Side-chain swaps in a minibinder against a Chromohalobacter thioesterase domain

The target is a putative thioesterase domain-containing protein from Chromohalobacter.

Target sequence: MHPRLPLPEASDGDDLGGFLAWLREAIPQVTHYGIHSPAWDATTLHWKVALDANLNDKGTGFGGALAGETTLLGWCWTTLWLRARGRAQDVVIAEGQQRFLAPVTTDYHMQCFPLEADGIARLEASLAEKERGRIKLVQRVYCGDTLCMEAQGSYAVLK

Starting binder sequence: GKDELEIRFKFEPGFRLKVVLTGPNGEEKRWNYKLDEDGFSSISDFRTLFKVVLKIMNKYFPF

The predicted pose of the binder on its target:
Amino acid sequence: MHPRLPLPEASDGDDLGGFLAWLREAIPQVTHYGIHSPAWDATTLHWKVALDANLNDKGTGFGGALAGETTLLGWCWTTLWLRARGRAQDVVIAEGQQRFLAPVTTDYHMQCFPLEADGIARLEASLAEKERGRIKLVQRVYCGDTLCMEAQGSYAVLK
Amino acid sequence: GKDELEIRFKFEPGFRLKVVLTGPNGEEKRWNYKLDEDGFSSISDFRTLFKVVLKIMNKYFPF
């Protein structure tokens, strides 16, 4: 059993870079994924990922790494969203779905955003009422303009 | 079938993980895993999921 590494405090500077550094320490396997250039665009969280770190024996992106990375991105979305609101509650994925649509052949871009237009509002209401809630998030993996993978998951905020 | 592969998973009470793989021909394969409840946290949950998904992907997605 490894002790839990507390979430980093928000930074006025490179906050997402600081969070990513923390993530690599908290989950050592993340160091090997080649994740970089995290950014928010409104309610969409973006990552870029180096293919070289994620290769299978055929020179394309390894499906297990992609599955882990998309799931992790949703966890990060929820955790960062909570932290921006002063909350440090635990986040777990309750269920998910991953569809592998095309081989990942280049460095890739990943994005994560709410599945439902009212998903954030419902999460806010549930947190205000019960100090817990759920949100469904979508992840997409692109090689250039090609959609290579689409995933979604239900992320639970624990009390 | 389809030209795509689909994985669905659900964490259930009792530290169980159910996984359903749907192959290109529409075939479904199902697994039930009993997870170690020690260290079961949001970070630990992702580590466990990652290991399980990697084993399934390596078996059925030899890219």

Every structure and binding outcome here is a computed prediction, with no experimental measurement behind it.

Q: Is the interaction with the target likely to be reinforced by the binder swaps Phe9Ser/Pro62Arg/Phe63Tyr?

A: No, it is likely undermined, so the starting design remains the current lead. Phe9, on the binder's first strand, rests against target Ile93, Glu95 and Gly96, while the backbone of Pro62, in the binder's tail, hydrogen-bonds to target Lys58. The variant cannot be placed reliably on the target. Losing the Phe9 ring is a plausible cause, but the swaps are not separated.

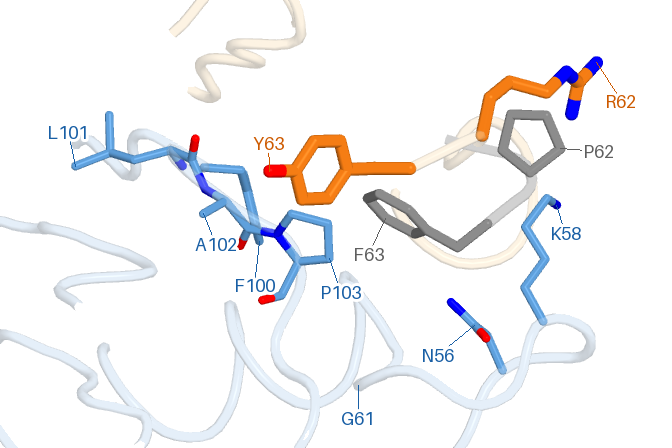
Phe63Tyr and Pro62Arg near target Asn56, Lys58 and Phe100, with old side chains gray, new ones orange and target residues blue. Each close-up shows one of several predicted models, with close polar atoms joined by dashes; the description keeps to bonds found in a majority of the models.

Q: True or false: the Ile7Leu variant would outperform the current lead in binding the target?

A: False, the two are predicted to tie. This strand residue shifts its packing from target Phe100 to Gln98 but keeps its backbone hydrogen bond to Gln98, which may be why either isomer serves.

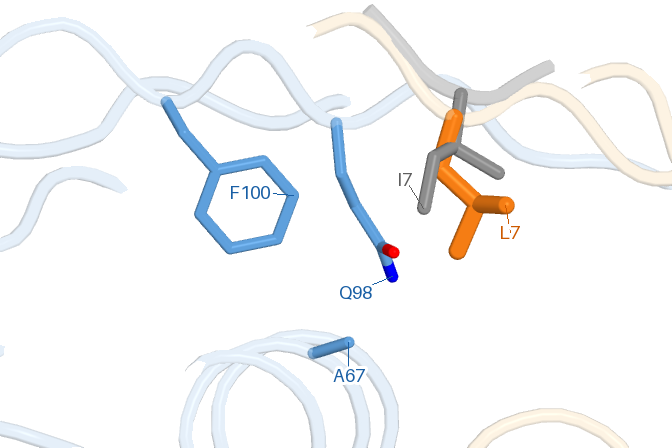
Ile7Leu beside target Ala67, Gln98 and Phe100.

Q: What does Leu54Tyr do to the strength of the complex?

A: Nothing notable is predicted. On the binder's helix, Leu54 touches target Phe62 and Gly64. Tyrosine keeps only the Phe62 contact, suggesting that the other is dispensable.

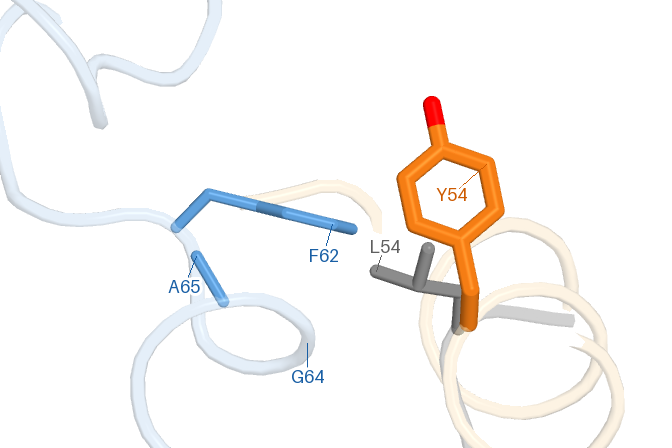
Leu54Tyr beside target Phe62, Gly64 and Ala65.

Q: Would Leu54Arg be considered an affinity-maturing change?

A: No, predicted affinity stays flat. Arginine gives up target Phe62 and only grazes Gly64. Since aliphatic, aromatic and charged residues fare alike, binder position 54 probably contributes little.

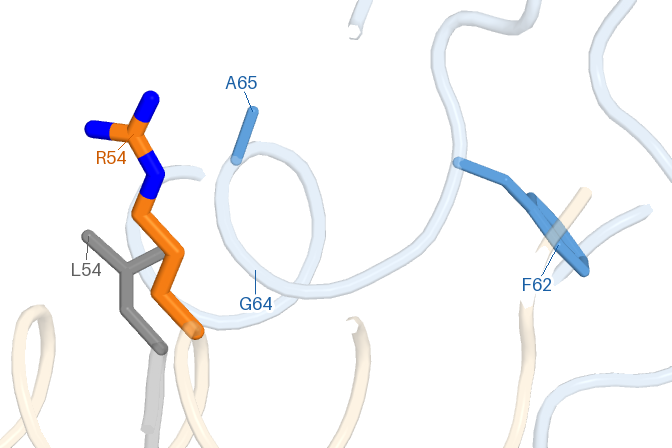
Leu54Arg beside target Phe62, Gly64 and Ala65.

Q: Does Phe46Leu improve binding to the target?

A: No, it's predicted to be roughly neutral. The binder's helical Phe46 lies against target Thr71, Leu72 and Trp75, whereas leucine reaches only Trp75. A smaller hydrophobic residue apparently suffices, though the contacts don't explain why the loss costs so little.

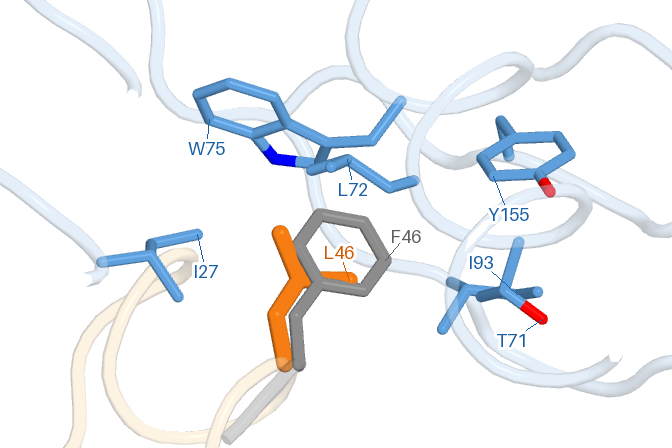
Phe46Leu among target Ile27, Thr71, Leu72, Trp75 and Ile93.

Q: Could you tell me whether Met57Gly improves this binder's affinity for the target?

A: Yes, predicted affinity improves greatly, and the variant becomes the current lead. The binder's Met57 touches target Gly63, Gly64 and Phe100, while glycine makes no lasting contact. Elsewhere on the helix, Phe46 trades target Trp75 for Tyr33 and Gly68, and Val53 gains target Gly63. Glycine usually destabilizes helices, so the benefit may come from letting this one settle differently against the target.

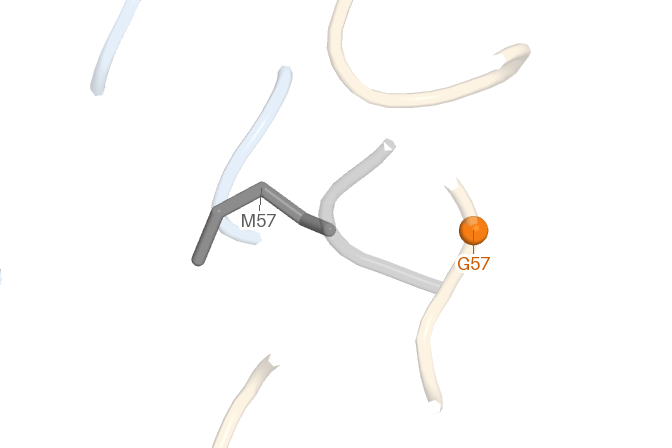
Met57Gly, with the old binder laid onto the new pose and no target residue close enough to draw.

Q: Is the interaction likely to be reinforced by Ile7Leu/Gly57Met/Phe61Asp?

A: No, it is likely undermined. Binder Leu7 keeps the strand pairing, and Asp61 replaces the tail ring's packing against target Gly63 and Phe100 with hydrogen bonds to Asn56, Lys58 and Gly63. With methionine back, binder Phe46 loses target Tyr33 and Gly68. Undoing the previous step may explain the decline, though no swap is isolated.

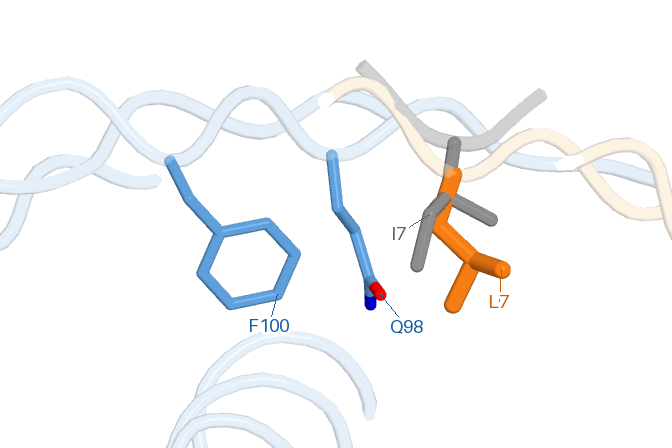
Ile7Leu beside target Gln98 and Phe100.

Q: True or false: the Val53Phe variant would outperform the current lead?

A: False, it is predicted to underperform. The binder's helical Val53 sits against target Phe62, Gly63 and Gly64. Phenylalanine keeps Gly64 and reaches Ala67, Gly68 and Gln98, but leaves Phe62 and Gly63. The ring may fit poorly with the way this Gly57 helix sits.

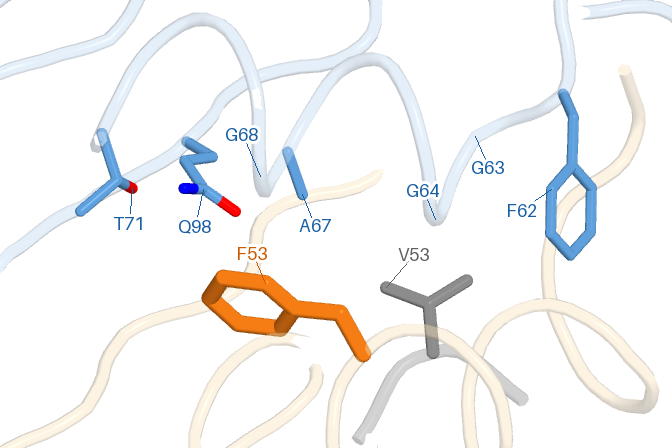
Val53Phe among target Phe62, Gly63, Gly64, Ala67, Gly68 and Gln98.

Q: What does Glu6Arg/Ile7Val/Phe63Tyr do to the strength of the complex?

A: It sharply weakens the modelled complex. Binder Arg6 puts a positive charge beside target Arg99, and the shorter Val7 no longer reaches target Phe100. In the tail, Tyr63 leaves the patch of target Phe100, Ala102 and Pro103 that phenylalanine covers. Charge repulsion and lost hydrophobic contact could both contribute.

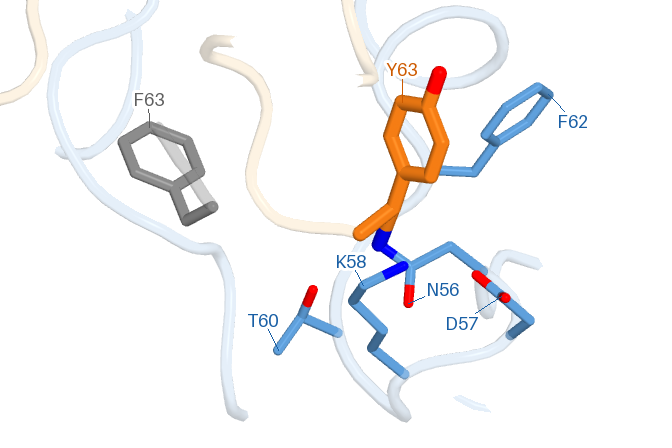
Phe63Tyr near target Asn56, Lys58 and Thr60, with the old binder laid onto the new pose.

Q: Would Asp45Gln/Val53Phe/Gly57Met be considered an affinity-maturing change?

A: Yes, it matures predicted affinity, and all three helix swaps enter the current lead. Where Asp45 only brushes target Ile93, the longer, neutral Gln45 lies against Val92 and Ile93 and hydrogen-bonds to the Ile93 backbone. Binder Phe53 covers target Gly64, Ala67 and Gly68, while Met57 takes target Phe62, Gly63, Gly64 and Phe100.

Phe53 fares worse as a lone swap, so context matters. Methionine may cover the surface that the ring leaves open, or Gln45 may outweigh the cost of the others.

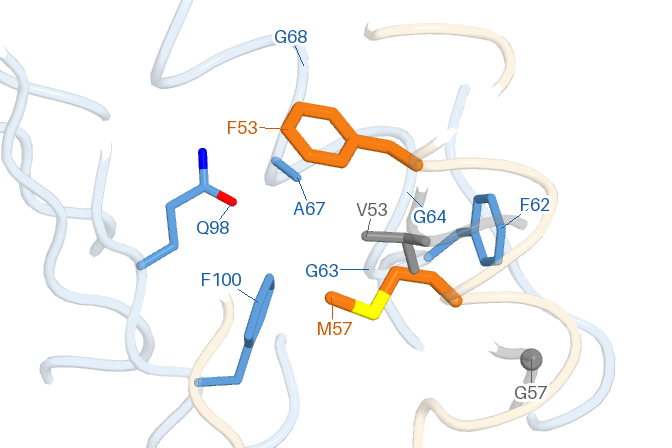
Val53Phe and Gly57Met against target Phe62, Gly63, Gly64, Ala67, Gly68 and Phe100.

Q: Does Ile7Leu/Gly23Leu/Phe61Asp improve binding to the target?

A: Yes, predicted binding improves, and this becomes the current lead. Binder Asp61 hydrogen-bonds to target Asn56 and the Gly63 backbone, while binder Pro62 takes over the old ring's contact with target Phe100. Leu7 keeps its backbone pairing, and Leu23, on the binder's second strand, has no persistent target contact. The new polar bonds are a plausible cause, but Leu7 and Asp61 also appear in an earlier losing step, so the reworked helix or Leu23 may matter too.

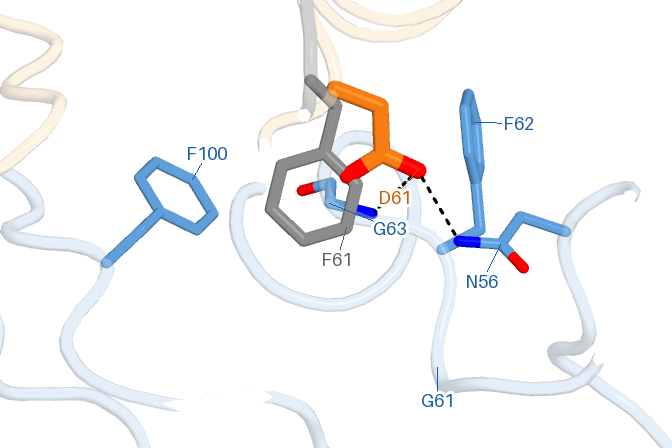
Phe61Asp beside target Asn56, Phe62, Gly63 and Phe100.

Q: Could you tell me whether Leu49Ile/Phe50Tyr/Phe63Val improves affinity?

A: No, predicted affinity drops. The binder's helical Phe50 nestles among target Gln29, Val30, Tyr33 and Gly68, but tyrosine retains only Tyr33. Binder Val63 largely lets go of the target loop from Phe100 to Pro103, and position 49 stays peripheral. The changes to the two rings are the likelier causes.

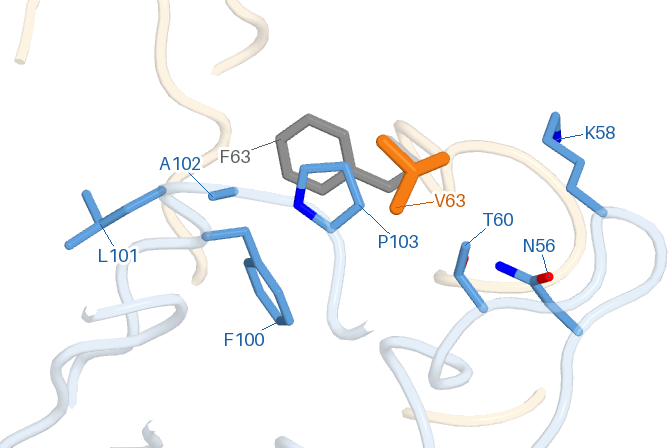
Phe63Val near target Lys58, Thr60, Phe100 and Pro103.

Q: Is the interaction likely to be reinforced by Asp61Leu?

A: No, it is likely undermined. Leucine's side chain cannot hydrogen-bond to target Asn56 or the Gly63 backbone. Its neighbours loosen too, as binder Pro62 loses target Phe100 and binder Phe63 loses its bond to target Thr60. This single swap suggests that aspartate anchors the tail.

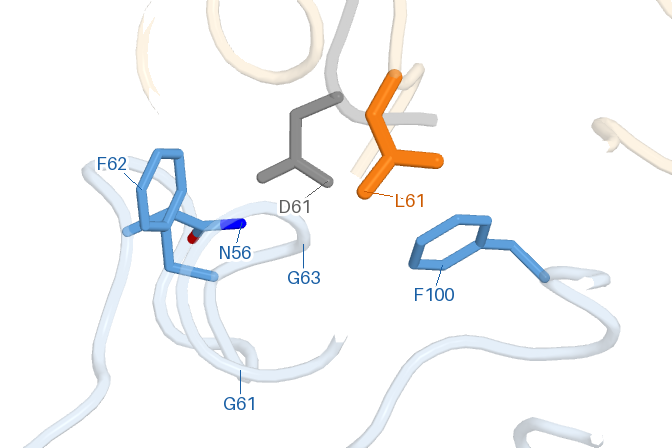
Asp61Leu beside target Asn56, Phe62 and Gly63.

Q: True or false: the Ser41Tyr/Gln45Val/Asp61Leu variant would outperform the current lead?

A: False, it is predicted to underperform badly. Leu61 again forfeits the tail's hydrogen bonds, and Val45 loses glutamine's hold on target Ile93. Tyr41, in a binder loop, merely skims target Asp90, Val92 and Leu158. The fall exceeds that of Asp61Leu alone, plausibly because a second polar anchor is gone.

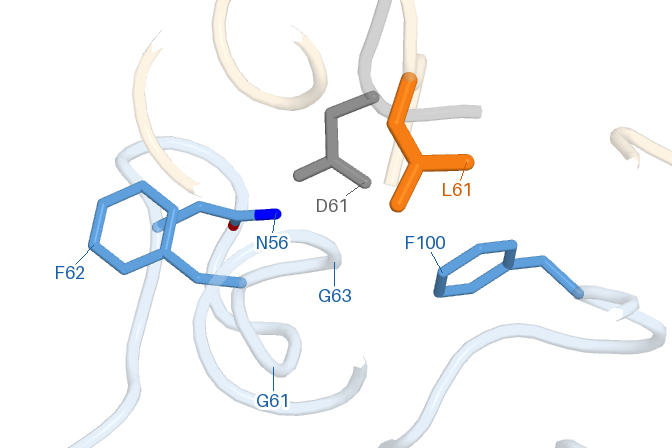
Asp61Leu near target Asn56, Gly63 and Phe100.

Q: What does Ser42Ala/Ile43Gln/Met57Leu do to the strength of the complex?

A: Nothing notable is predicted. On the binder's helix, Ala42 still meets target Trp75, and Gln43 exchanges contact with target Ile27 for a hydrogen bond to the Ala26 backbone. Leu57 covers the same target residues as methionine. Each role seems to be preserved or offset, and the current lead stays.

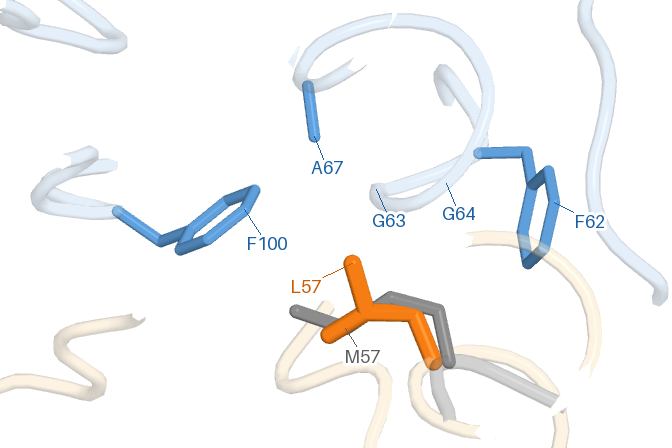
Met57Leu against target Phe62, Gly63, Gly64 and Phe100.

Q: Would Glu4Met/Gln45Trp/Phe53Leu be considered an affinity-maturing change?

A: No, it erodes predicted affinity. Met4, in the binder's opening loop, loses glutamate's salt bridge to target Arg99, and Leu53 keeps target Ala67 but uncovers Gly64 and Gly68. Binder Trp45 spreads onto target Thr71, Trp75 and Val92, and its hydrogen bond moves from the Ile93 backbone to that of Val91. That broader footprint apparently fails to offset the losses, or carries a cost of its own.

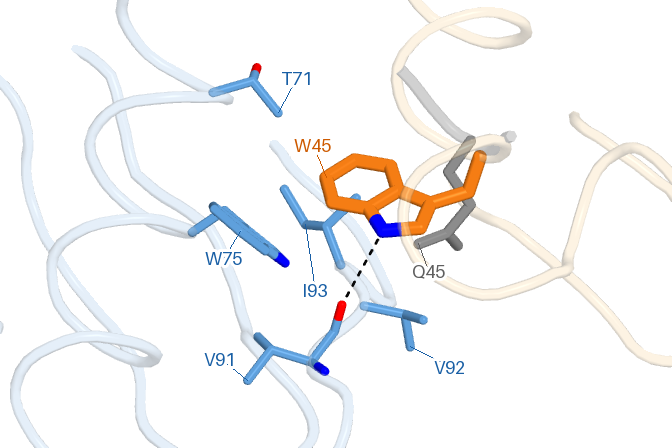
Gln45Trp among target Thr71, Trp75, Val91, Val92 and Ile93.

Q: Does Asp38Lys improve binding to the target?

A: No, it's predicted to be roughly neutral. Neither residue at this binder loop position stays in touch with the target, which probably explains why reversing the charge matters so little.

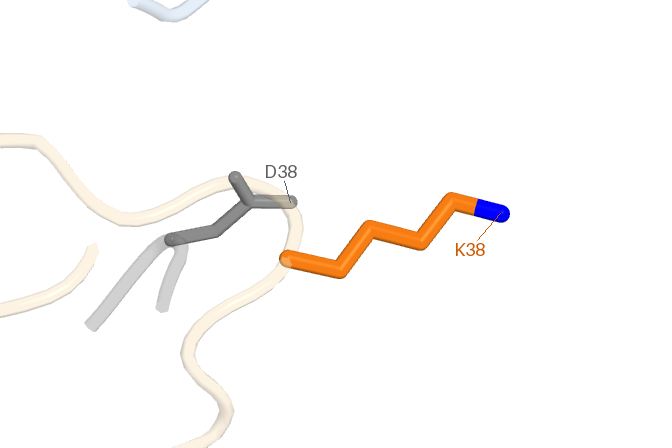
Asp38Lys, with the old binder laid onto the new pose and no target residue near enough to show.

Q: Could you tell me whether Ser42Ile/Phe53Thr/Pro62Gln improves affinity?

A: No, predicted affinity drops steeply. In the current lead, Ser42 meets target Trp75, Phe53 covers target Gly64, Ala67 and Gly68, and Pro62 touches target Phe100. The variant has no dependable modelled placement, so its contacts are unknown. Losing the ring could hurt, as could putting two beta-branched residues in a helix.

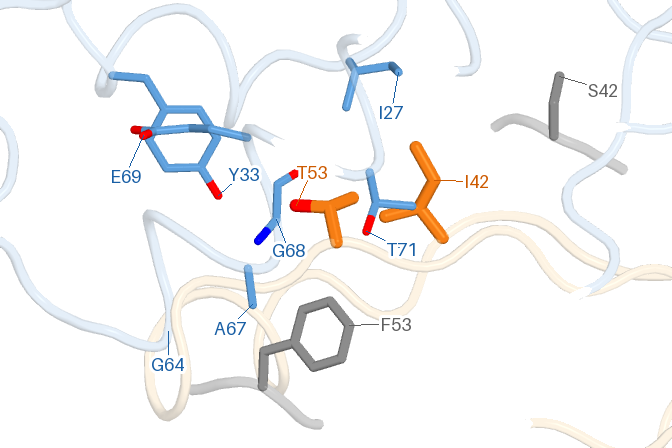
Phe53Thr and Ser42Ile, with the variant laid onto the earlier design's pose near target Ile27, Gly64, Ala67 and Gly68.

Q: Is the interaction likely to be reinforced by Leu7Ser/Phe9Thr/Phe50Thr?

A: No, it is likely undermined severely. Binder Ser7 and Thr9 keep their backbone pairing and even add hydrogen bonds to target Gln98 and Gly96. However, position 9 loses its packing against target Ile93, Glu95 and Gly96, and Thr50 scarcely reaches target Gln29, Tyr33 and Gly68. Small polar residues seem a poor substitute for that hydrophobic coverage.

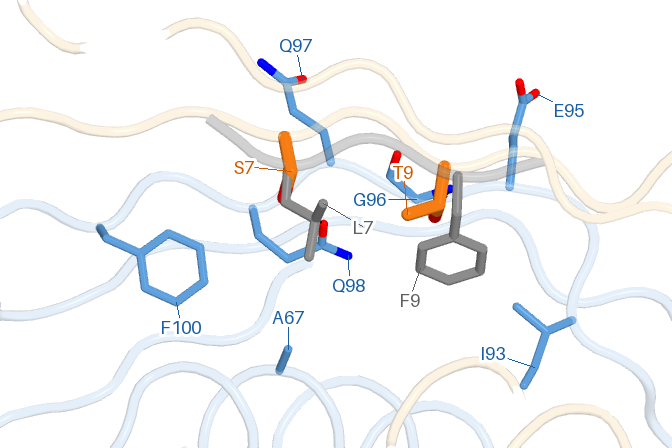
Phe9Thr and Leu7Ser along target Ile93, Glu95, Gly96, Gln98 and Phe100.

The best design overall carries Ile7Leu/Gly23Leu/Asp45Gln/Val53Phe/Phe61Asp, with methionine at position 57 as in the start. It is predicted to bind far better than the starting design, and its interface is modelled with confidence.

Final binder sequence: GKDELELRFKFEPGFRLKVVLTLPNGEEKRWNYKLDEDGFSSISQFRTLFKVFLKIMNKYDPF

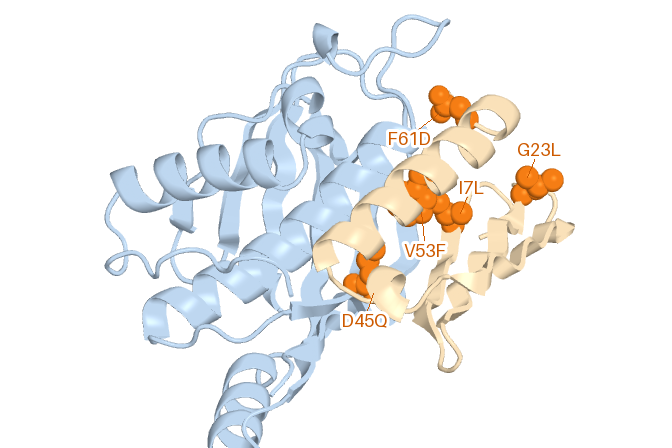
The whole final complex, with the target pale blue, the binder pale orange and the side chains that differ from the start as orange spheres.

The predictions favor a binder that pairs its backbone with the target strand from Ala94 to Phe100, using binder positions 5, 7, 9 and 11. Isoleucine or leucine serves at 7, with phenylalanine at 9 over target Ile93 and glutamate at 4 beside target Arg99.

On the binder's helix, they favor Gln45 bonding to the target's Ile93 backbone, a hydrophobic residue at 46, and Phe50 against target Val30 and Tyr33. Phe53 suits the flat patch of target Gly64, Ala67 and Gly68 when accompanied by Gln45 and methionine or leucine at 57, while valine is the better partner for Gly57. In the tail, they favor Asp61 as a polar anchor, with Pro62 and Phe63 covering target Phe100. Binder positions 38 and 54 look permissive.

The predictions disfavor leucine at 61. They also disfavor variants that shrink the final design's rings at 9, 50 or 53, replace Gln45 or Phe63, or set arginine beside target Arg99, though these warnings come from combined swaps and are less certain for any one position.